Biochemist: The target is a bacterial acetyltransferase-like enzyme of the isoleucine patch superfamily, and the site is a surface of strands and adjoining loops. The binder is a nanobody.

The target sequence is: MKVANILRKLSWWYHAAKTLLFYRVFLKKCDGNFVIINPIIFTQQHCIIGKNVFIRNNARIEGVDHYEHTRFYPLIQIGENVSIEQNVHLTCADKIIIGSNTAIASNVTITDINHCYTDINLPPEKQPLQVNAVTIGTNCKIYNNAVILPGTILGTHNIVGANSVVSGVFPDYCVIAGAPAKIVKRHNPSTKNWEKVNQSGEFIN

The starting nanobody is: QVQLVESGGGLVQAGGSLRLSCAASGFTISTDSMAWYRQAPGKEREWVAAIASSGSYTKYADSVKGRFTISRDNAKNTVYLQMNSLKPEDTAVYYCYVYGVKPYWGQGTQVTVSA

Computed backbone of the complex, before any changes:
Amino acid sequence: MKVANILRKLSWWYHAAKTLLFYRVFLKKCDGNFVIINPIIFTQQHCIIGKNVFIRNNARIEGVDHYEHTRFYPLIQIGENVSIEQNVHLTCADKIIIGSNTAIASNVTITDINHCYTDINLPPEKQPLQVNAVTIGTNCKIYNNAVILPGTILGTHNIVGANSVVSGVFPDYCVIAGAPAKIVKRHNPSTKNWEKVNQSGEFIN
Amino acid sequence: QVQLVESGGGLVQAGGSLRLSCAASGFTISTDSMAWYRQAPGKEREWVAAIASSGSYTKYADSVKGRFTISRDNAKNTVYLQMNSLKPEDTAVYYCYVYGVKPYWGQGTQVTVSA
């Protein structure tokens, strides 16, 4: 057996043990088989995690329960069989849901938090938070560097293209891309094909 | 146990209106996004409308846009679908849906629109 293979197995068991002893203990709920690798911030008390969840290096998974003089009750729910790649940034003051079997690529940002900016007498950072829950459906794929903004709802089996900035409500079986993101393809149940759509998200035919 | 119960379906003439209700029990919908789906005979279930937990964002399928309105009353733990200017093509079983780590479906309510 090669030394490199032994070292990789030991490293995996180290991270699994660290998850079991430190990160799972304070979770709101965990259904099993969870591994997180070296998170930057992980507020476990705000998280409910399904089984078979892997969160790669340098994630920030943060529930925000206070800002200025306002108390929040954040809840981060991650479904079963979810994978989250490196450097994912998730901030939550209300609710973020990641549906089962969804895969999130590296450097994705997900937030339900904005700052108000309309009072020109205060810096935006001194203005109240505006919070709108985010829902990511089941069986989604969110590619590298995408940004999921407050209030976003992704239906089942949505594909978010790399570098997209996503806001709004998207039905099931969409390919979504751009900044600001738009639906670029949809599964058409009548033809059983993935077809281009117009600016309104309608089939061109 | 989580449960969604739809009501308000029935038979209606084309051009008429119906209001569907979806009562949730076993959980509080105030933090959940909700949707309506429908399934016509011989067709796959299709998304109709969705509403964010705050009620601030809604979206409709193109086939119902301008005719249907989704709303929520968090105090009554209930989601509504107001259906106006009904067409025979709207005939389907309508399902309430809660977004989540795993989907929850209602039992469905039949809507039949006669010509």

How do they meet?

Structural biologist: Numbering sequentially along each chain, rather than by an antibody scheme, CDR1 lies against target K95, T135 and I153, and CDR2 against target N132, G151 and V169. CDR3 reaches from target T135 and I153 to Q77 and S100, while the framework meets target P171 and D172. Every structure here, and every gain, loss or tie, is a computational estimate rather than a measurement.

Biochemist: Is the nanobody's K102->D variant worse at binding than the starting design?

Structural biologist: No, it is predicted to be equivalent. In CDR3, K102 only grazes target S100, whereas the shorter, acidic aspartate hydrogen-bonds to it. Binder T31 also gains a backbone hydrogen bond to target K95, and binder E44 meets target P189. These additions bring no clear benefit, so the starting design remains the running best.

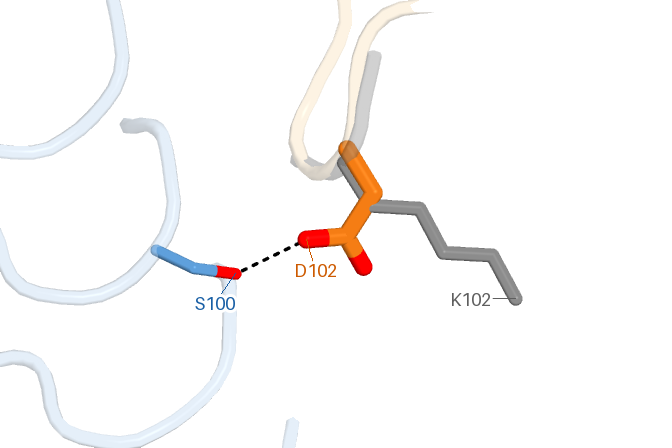
K102->D is shown beside target S100, with the old side chain gray, the new one orange and the target blue. Here and below, any dashes link polar atoms that lie close in one sampled model; a bond that most other predictions lack is treated as absent in the text.

Biochemist: Is S33->P + G100->I an upgrade?

Structural biologist: No, a large predicted downgrade. In CDR1, S33 hydrogen-bonds to target T135 and rests on I153, while G100 in CDR3 brushes target I97 and G99. The variant cannot be placed reliably, so its contacts are unknown. Proline restricts the backbone and isoleucine adds bulk, but this pair cannot tell us which matters.

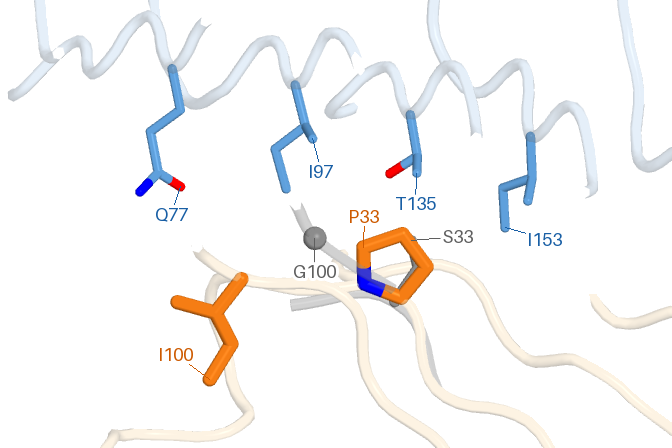
S33->P + G100->I is laid onto the earlier design's pose, with target Q77, I97, T135 and I153.

Biochemist: Does T31->N + Y99->F lose or gain affinity relative to the running best?

Structural biologist: It is predicted to lose a great deal. T31 in CDR1 sits against target K95, which asparagine hardly reaches. In CDR3, phenylalanine lacks the hydroxyl of Y99 but keeps its contacts with target T135 and I153. The looser contact with K95 may be the cost, though neither change is isolated.

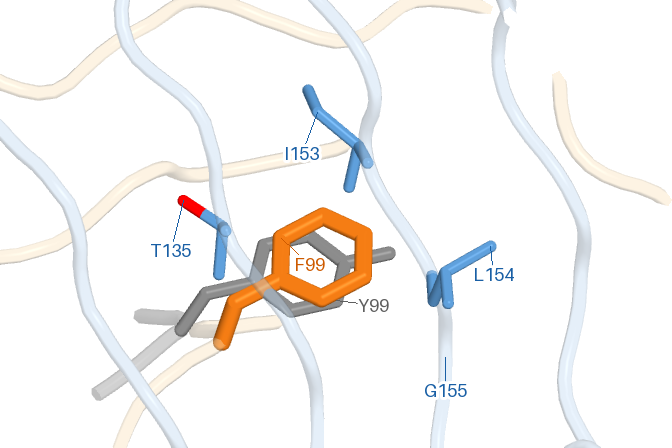
Y99->F is shown with target T135, I153, L154 and G155.

Biochemist: True or false: G100->I alone makes the nanobody a weaker binder.

Structural biologist: True, it is predicted to become far weaker, again without a dependable pose. This change is therefore harmful even without the proline. Glycine fits tight spaces and allows unusual backbone angles, so I infer that CDR3 needs one of those properties beside target I97 and G99.

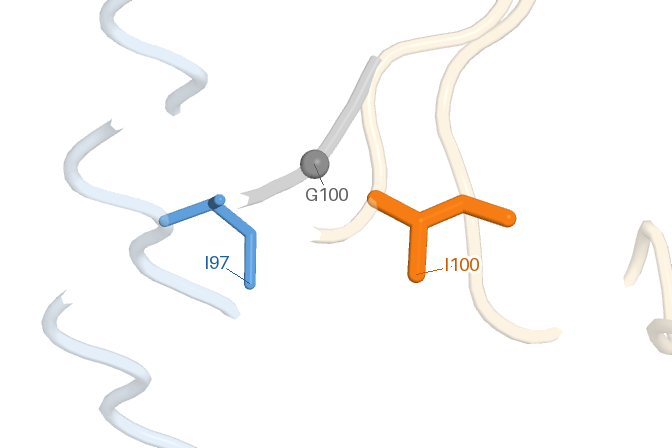
G100->I is shown beside target I97.

Biochemist: Is the S33->K variant worse at binding than the running best?

Structural biologist: Yes, it is predicted to be much worse. The small serine fits against target T135 and I153, while the lysine variant has no trustworthy placement. A long, charged side chain probably has trouble fitting next to that nonpolar isoleucine.

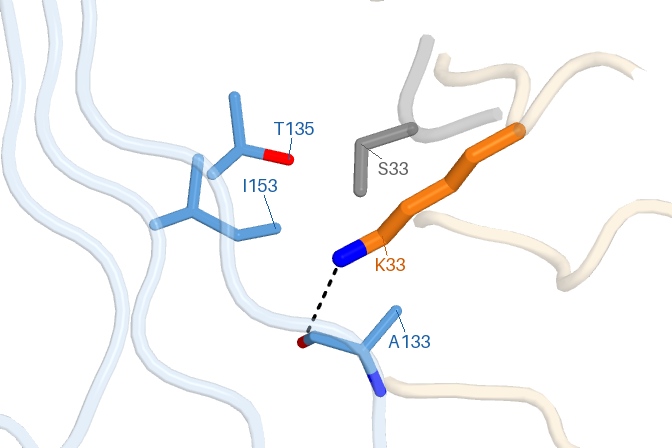
S33->K is shown with target A133, T135 and I153.

Biochemist: Is D32->E an upgrade?

Structural biologist: No, more of a sidegrade in the predictions. D32 in CDR1 forms a salt bridge with target K95, and glutamate, one carbon longer, does the same. The flexible lysine can presumably accommodate either length. The starting design is still the running best.

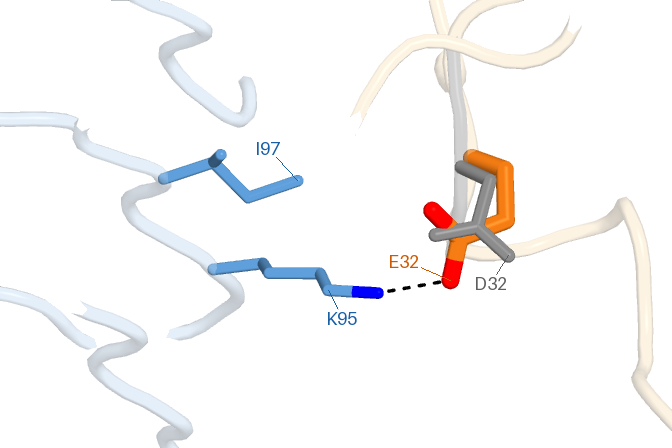
D32->E is shown with target K95 and I97.

Biochemist: Does D32->Y + T58->I lose or gain affinity?

Structural biologist: It gains predicted affinity, and both changes are carried forward. Y32 replaces the salt bridge with a hydrogen bond to target K95, and lies against both K95 and I97. In CDR2, T58 has no consistent target contact, and isoleucine just reaches target V169. An aromatic ring covering nonpolar surface is a plausible explanation, but the credit belongs to the pair.

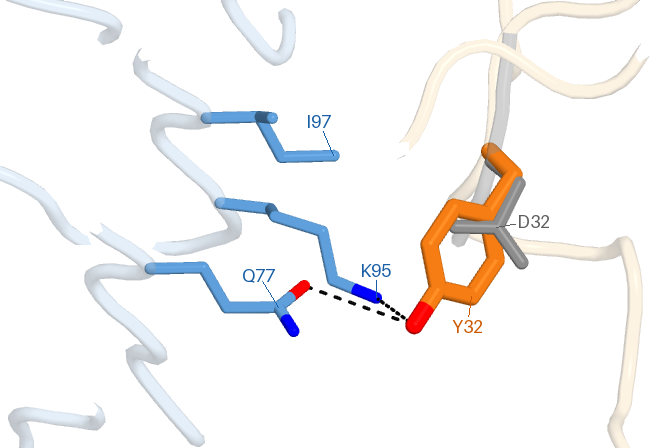
D32->Y is shown with target Q77, K95 and I97.

Biochemist: True or false: S33->A weakens binding.

Structural biologist: False, it is predicted to strengthen it, and A33 joins the running best. In the design it is made from, S33 rests on target I153 but no longer shows the hydrogen bond to T135. Alanine keeps that packing, and shedding a hydroxyl beside a nonpolar residue may be the advantage.

Elsewhere, binder E44 gains contact with target P189. Binder T31 loses a hydrogen bond to target K95, binder Y32 loses its packing on that lysine, and binder K59 comes away from target P171. A better design need not have more contacts.

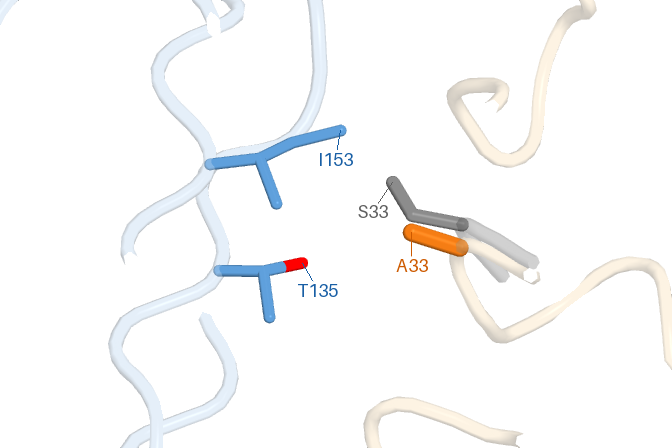
S33->A is shown with target T135 and I153.

Biochemist: Is the V101->P variant worse at binding than the running best?

Structural biologist: No, its computed binding is equivalent. V101 in CDR3 nestles against target Q77 and G79, and its backbone hydrogen-bonds with target S100. Proline gives up G79 but retains Q77 and the backbone bonding. That suggests either compact residue can hold the loop in place. Valine stays.

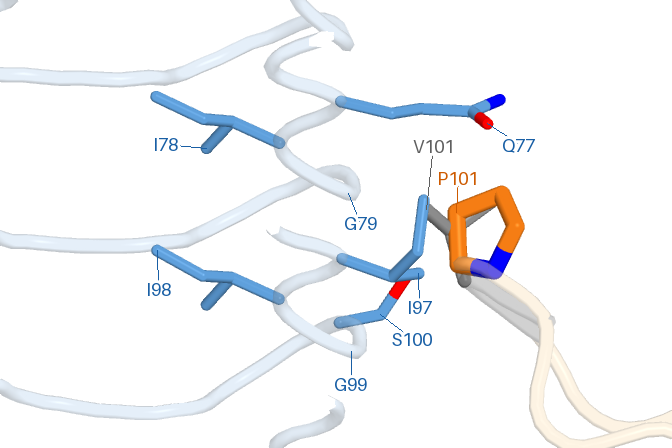
V101->P is shown with target Q77, I78, G79, I97, I98, G99 and S100.

Biochemist: Is A52->G an upgrade?

Structural biologist: Yes, a predicted upgrade, and it is carried forward. At this CDR2 position, alanine and glycine both merely skim target I153. Meanwhile, binder E44 loses a salt bridge with target K192, and binder S56 loses a hydrogen bond to target N132. The contacts do not explain the gain. Removing the methyl might let the loop settle differently, but that is conjecture.

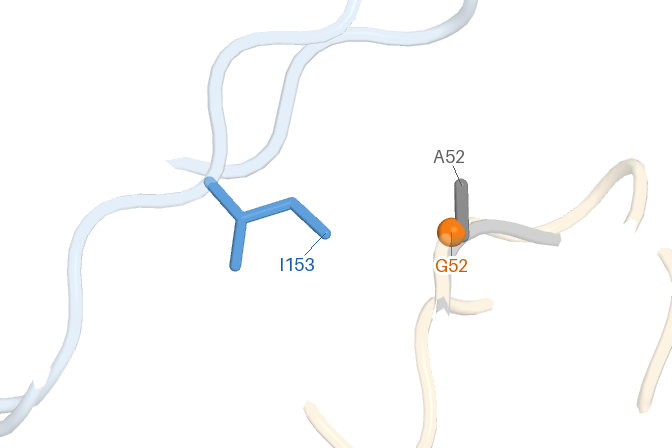
A52->G is shown beside target I153.

Biochemist: Does S54->T lose or gain affinity?

Structural biologist: Neither, according to the prediction. S54 in CDR2 makes only glancing contact with target N132, and threonine, with its extra methyl, makes no lasting contact at all. There seems to be little at stake for either residue, and serine is retained.

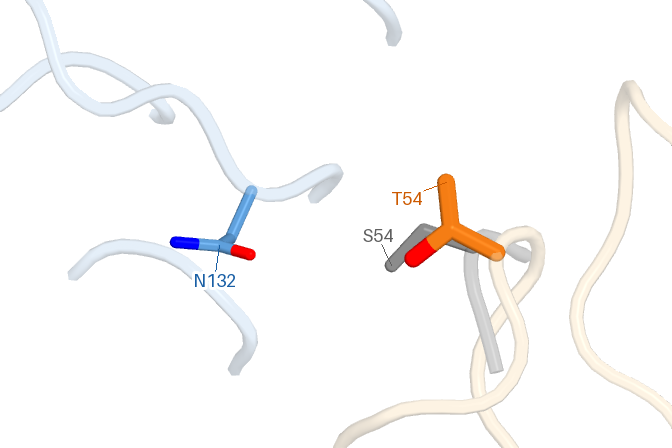
S54->T is shown beside target N132.

Biochemist: True or false: T31->G + Y99->F makes the nanobody a weaker binder.

Structural biologist: False; its predicted binding barely shifts, and neither change is kept. Glycine replaces the packing of T31 against target K95 with a backbone hydrogen bond to it, while F99 again preserves the contacts with target T135 and I153.

So the tyrosine hydroxyl looks dispensable here. That points toward asparagine as the trouble in T31->N + Y99->F, although the running best differs between the two comparisons.

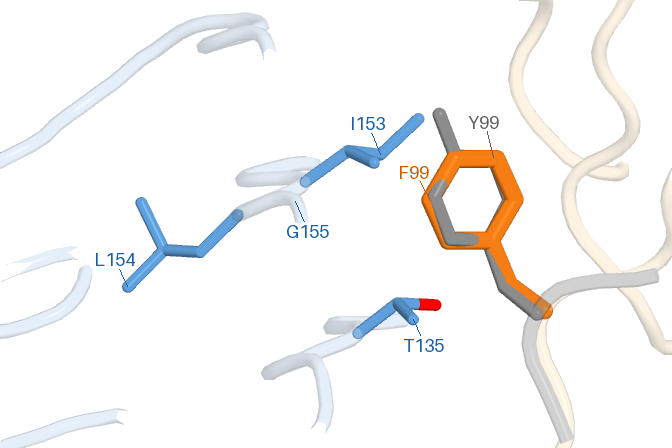
The Y99->F change of this pair is shown with target T135, I153, L154 and G155.

Biochemist: Is the V101->L variant worse at binding than the running best?

Structural biologist: Yes, far worse in the prediction, and the nanobody shifts on the target. Valine's packing with target Q77 and G79 and its backbone bonds with target S100 disappear, leaving leucine in faint contact with target T138 and T156. Framework Y37 loses its hydrogen bond and packing with target D172, and binder T31 moves from target K95 to I97.

Binder E44 gains a salt bridge with target R186, and binder W47 meets target V169, without making up the loss. Since proline is tolerated, leucine is probably too long to let the backbone sit against S100.

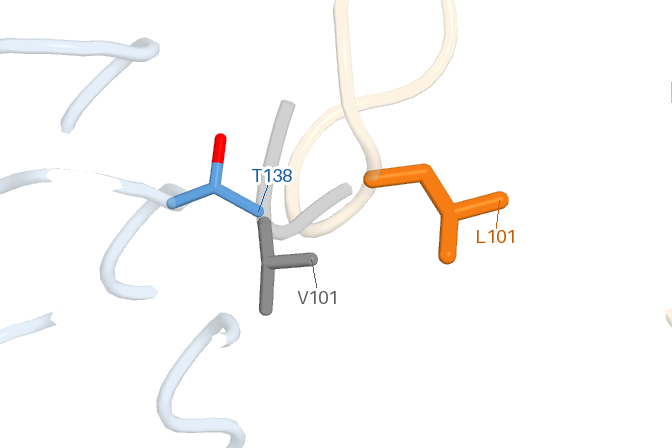
V101->L is shown near target T138, with the old binder laid onto the new pose.

Biochemist: Is Y57->E an upgrade?

Structural biologist: No, a predicted sidegrade. Y57 in CDR2 lies against target N132 and G151 and hydrogen-bonds to the backbone of target P150. Glutamate keeps only the G151 contact. The contacts do not explain why this costs so little, but the tyrosine may contribute less than its appearance suggests. It stays in the running best.

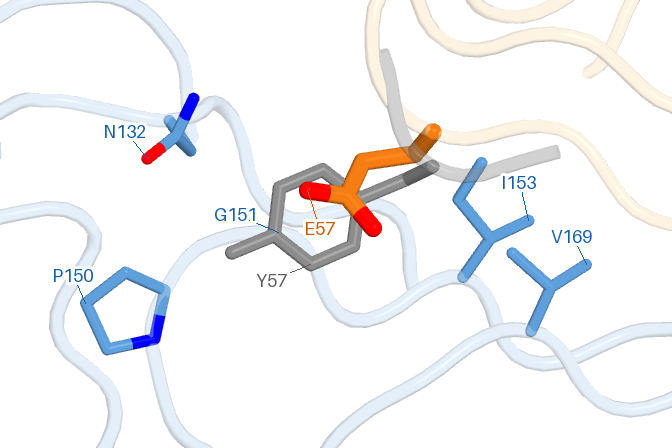
Y57->E is shown with target N132, P150, G151, I153 and V169.

Biochemist: Does I58->L lose or gain affinity?

Structural biologist: Neither gain nor loss is predicted. These nonpolar isomers differ in their branching, and both only brush target V169 from CDR2. So light a contact probably cannot distinguish their shapes. Isoleucine remains.

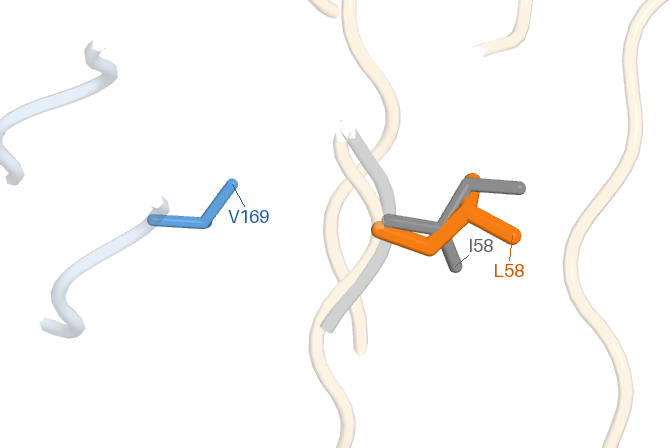
I58->L is shown beside target V169.

Biochemist: Which design is best overall?

Structural biologist: The one carrying D32->Y + S33->A + A52->G + T58->I. It is predicted to bind far better than the start, and its interface is modelled with confidence.

Its sequence is: QVQLVESGGGLVQAGGSLRLSCAASGFTISTYAMAWYRQAPGKEREWVAAIGSSGSYIKYADSVKGRFTISRDNAKNTVYLQMNSLKPEDTAVYYCYVYGVKPYWGQGTQVTVSA

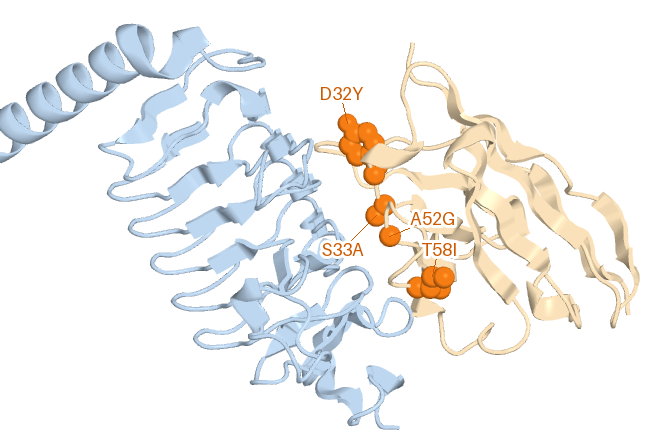
The whole final complex is shown with the target pale blue, the binder pale orange and the side chains that differ from the start as orange spheres.

Biochemist: What does this target want from a binder?

Structural biologist: The predictions favor small residues near target I153, with alanine at binder position 33 and glycine at 52. They also favor binder Y32 and I58, supported only as a pair. In the final model, Y32 covers target I97 and hydrogen-bonds to target Q77.

In CDR3, they support keeping an aromatic ring at 99 against target T135 and I153, glycine at 100, and a compact valine or proline at 101 whose backbone can bond with target S100. Binder position 31 appears to need contact with target K95, through side chain or backbone. Binder Y37, W47 and K59 meet target D172, P171 and V169 respectively, though no variant tests them. Binder positions 54, 57 and 102 tolerate the changes tried.

The predictions argue against lysine at binder position 33, isoleucine at 100 and leucine at 101, and less certainly against asparagine at 31. Proline at 33 cannot be judged separately. Above all, they disfavor extra bulk at 33, 100 and 101, where the binder's loops seem to need a close fit.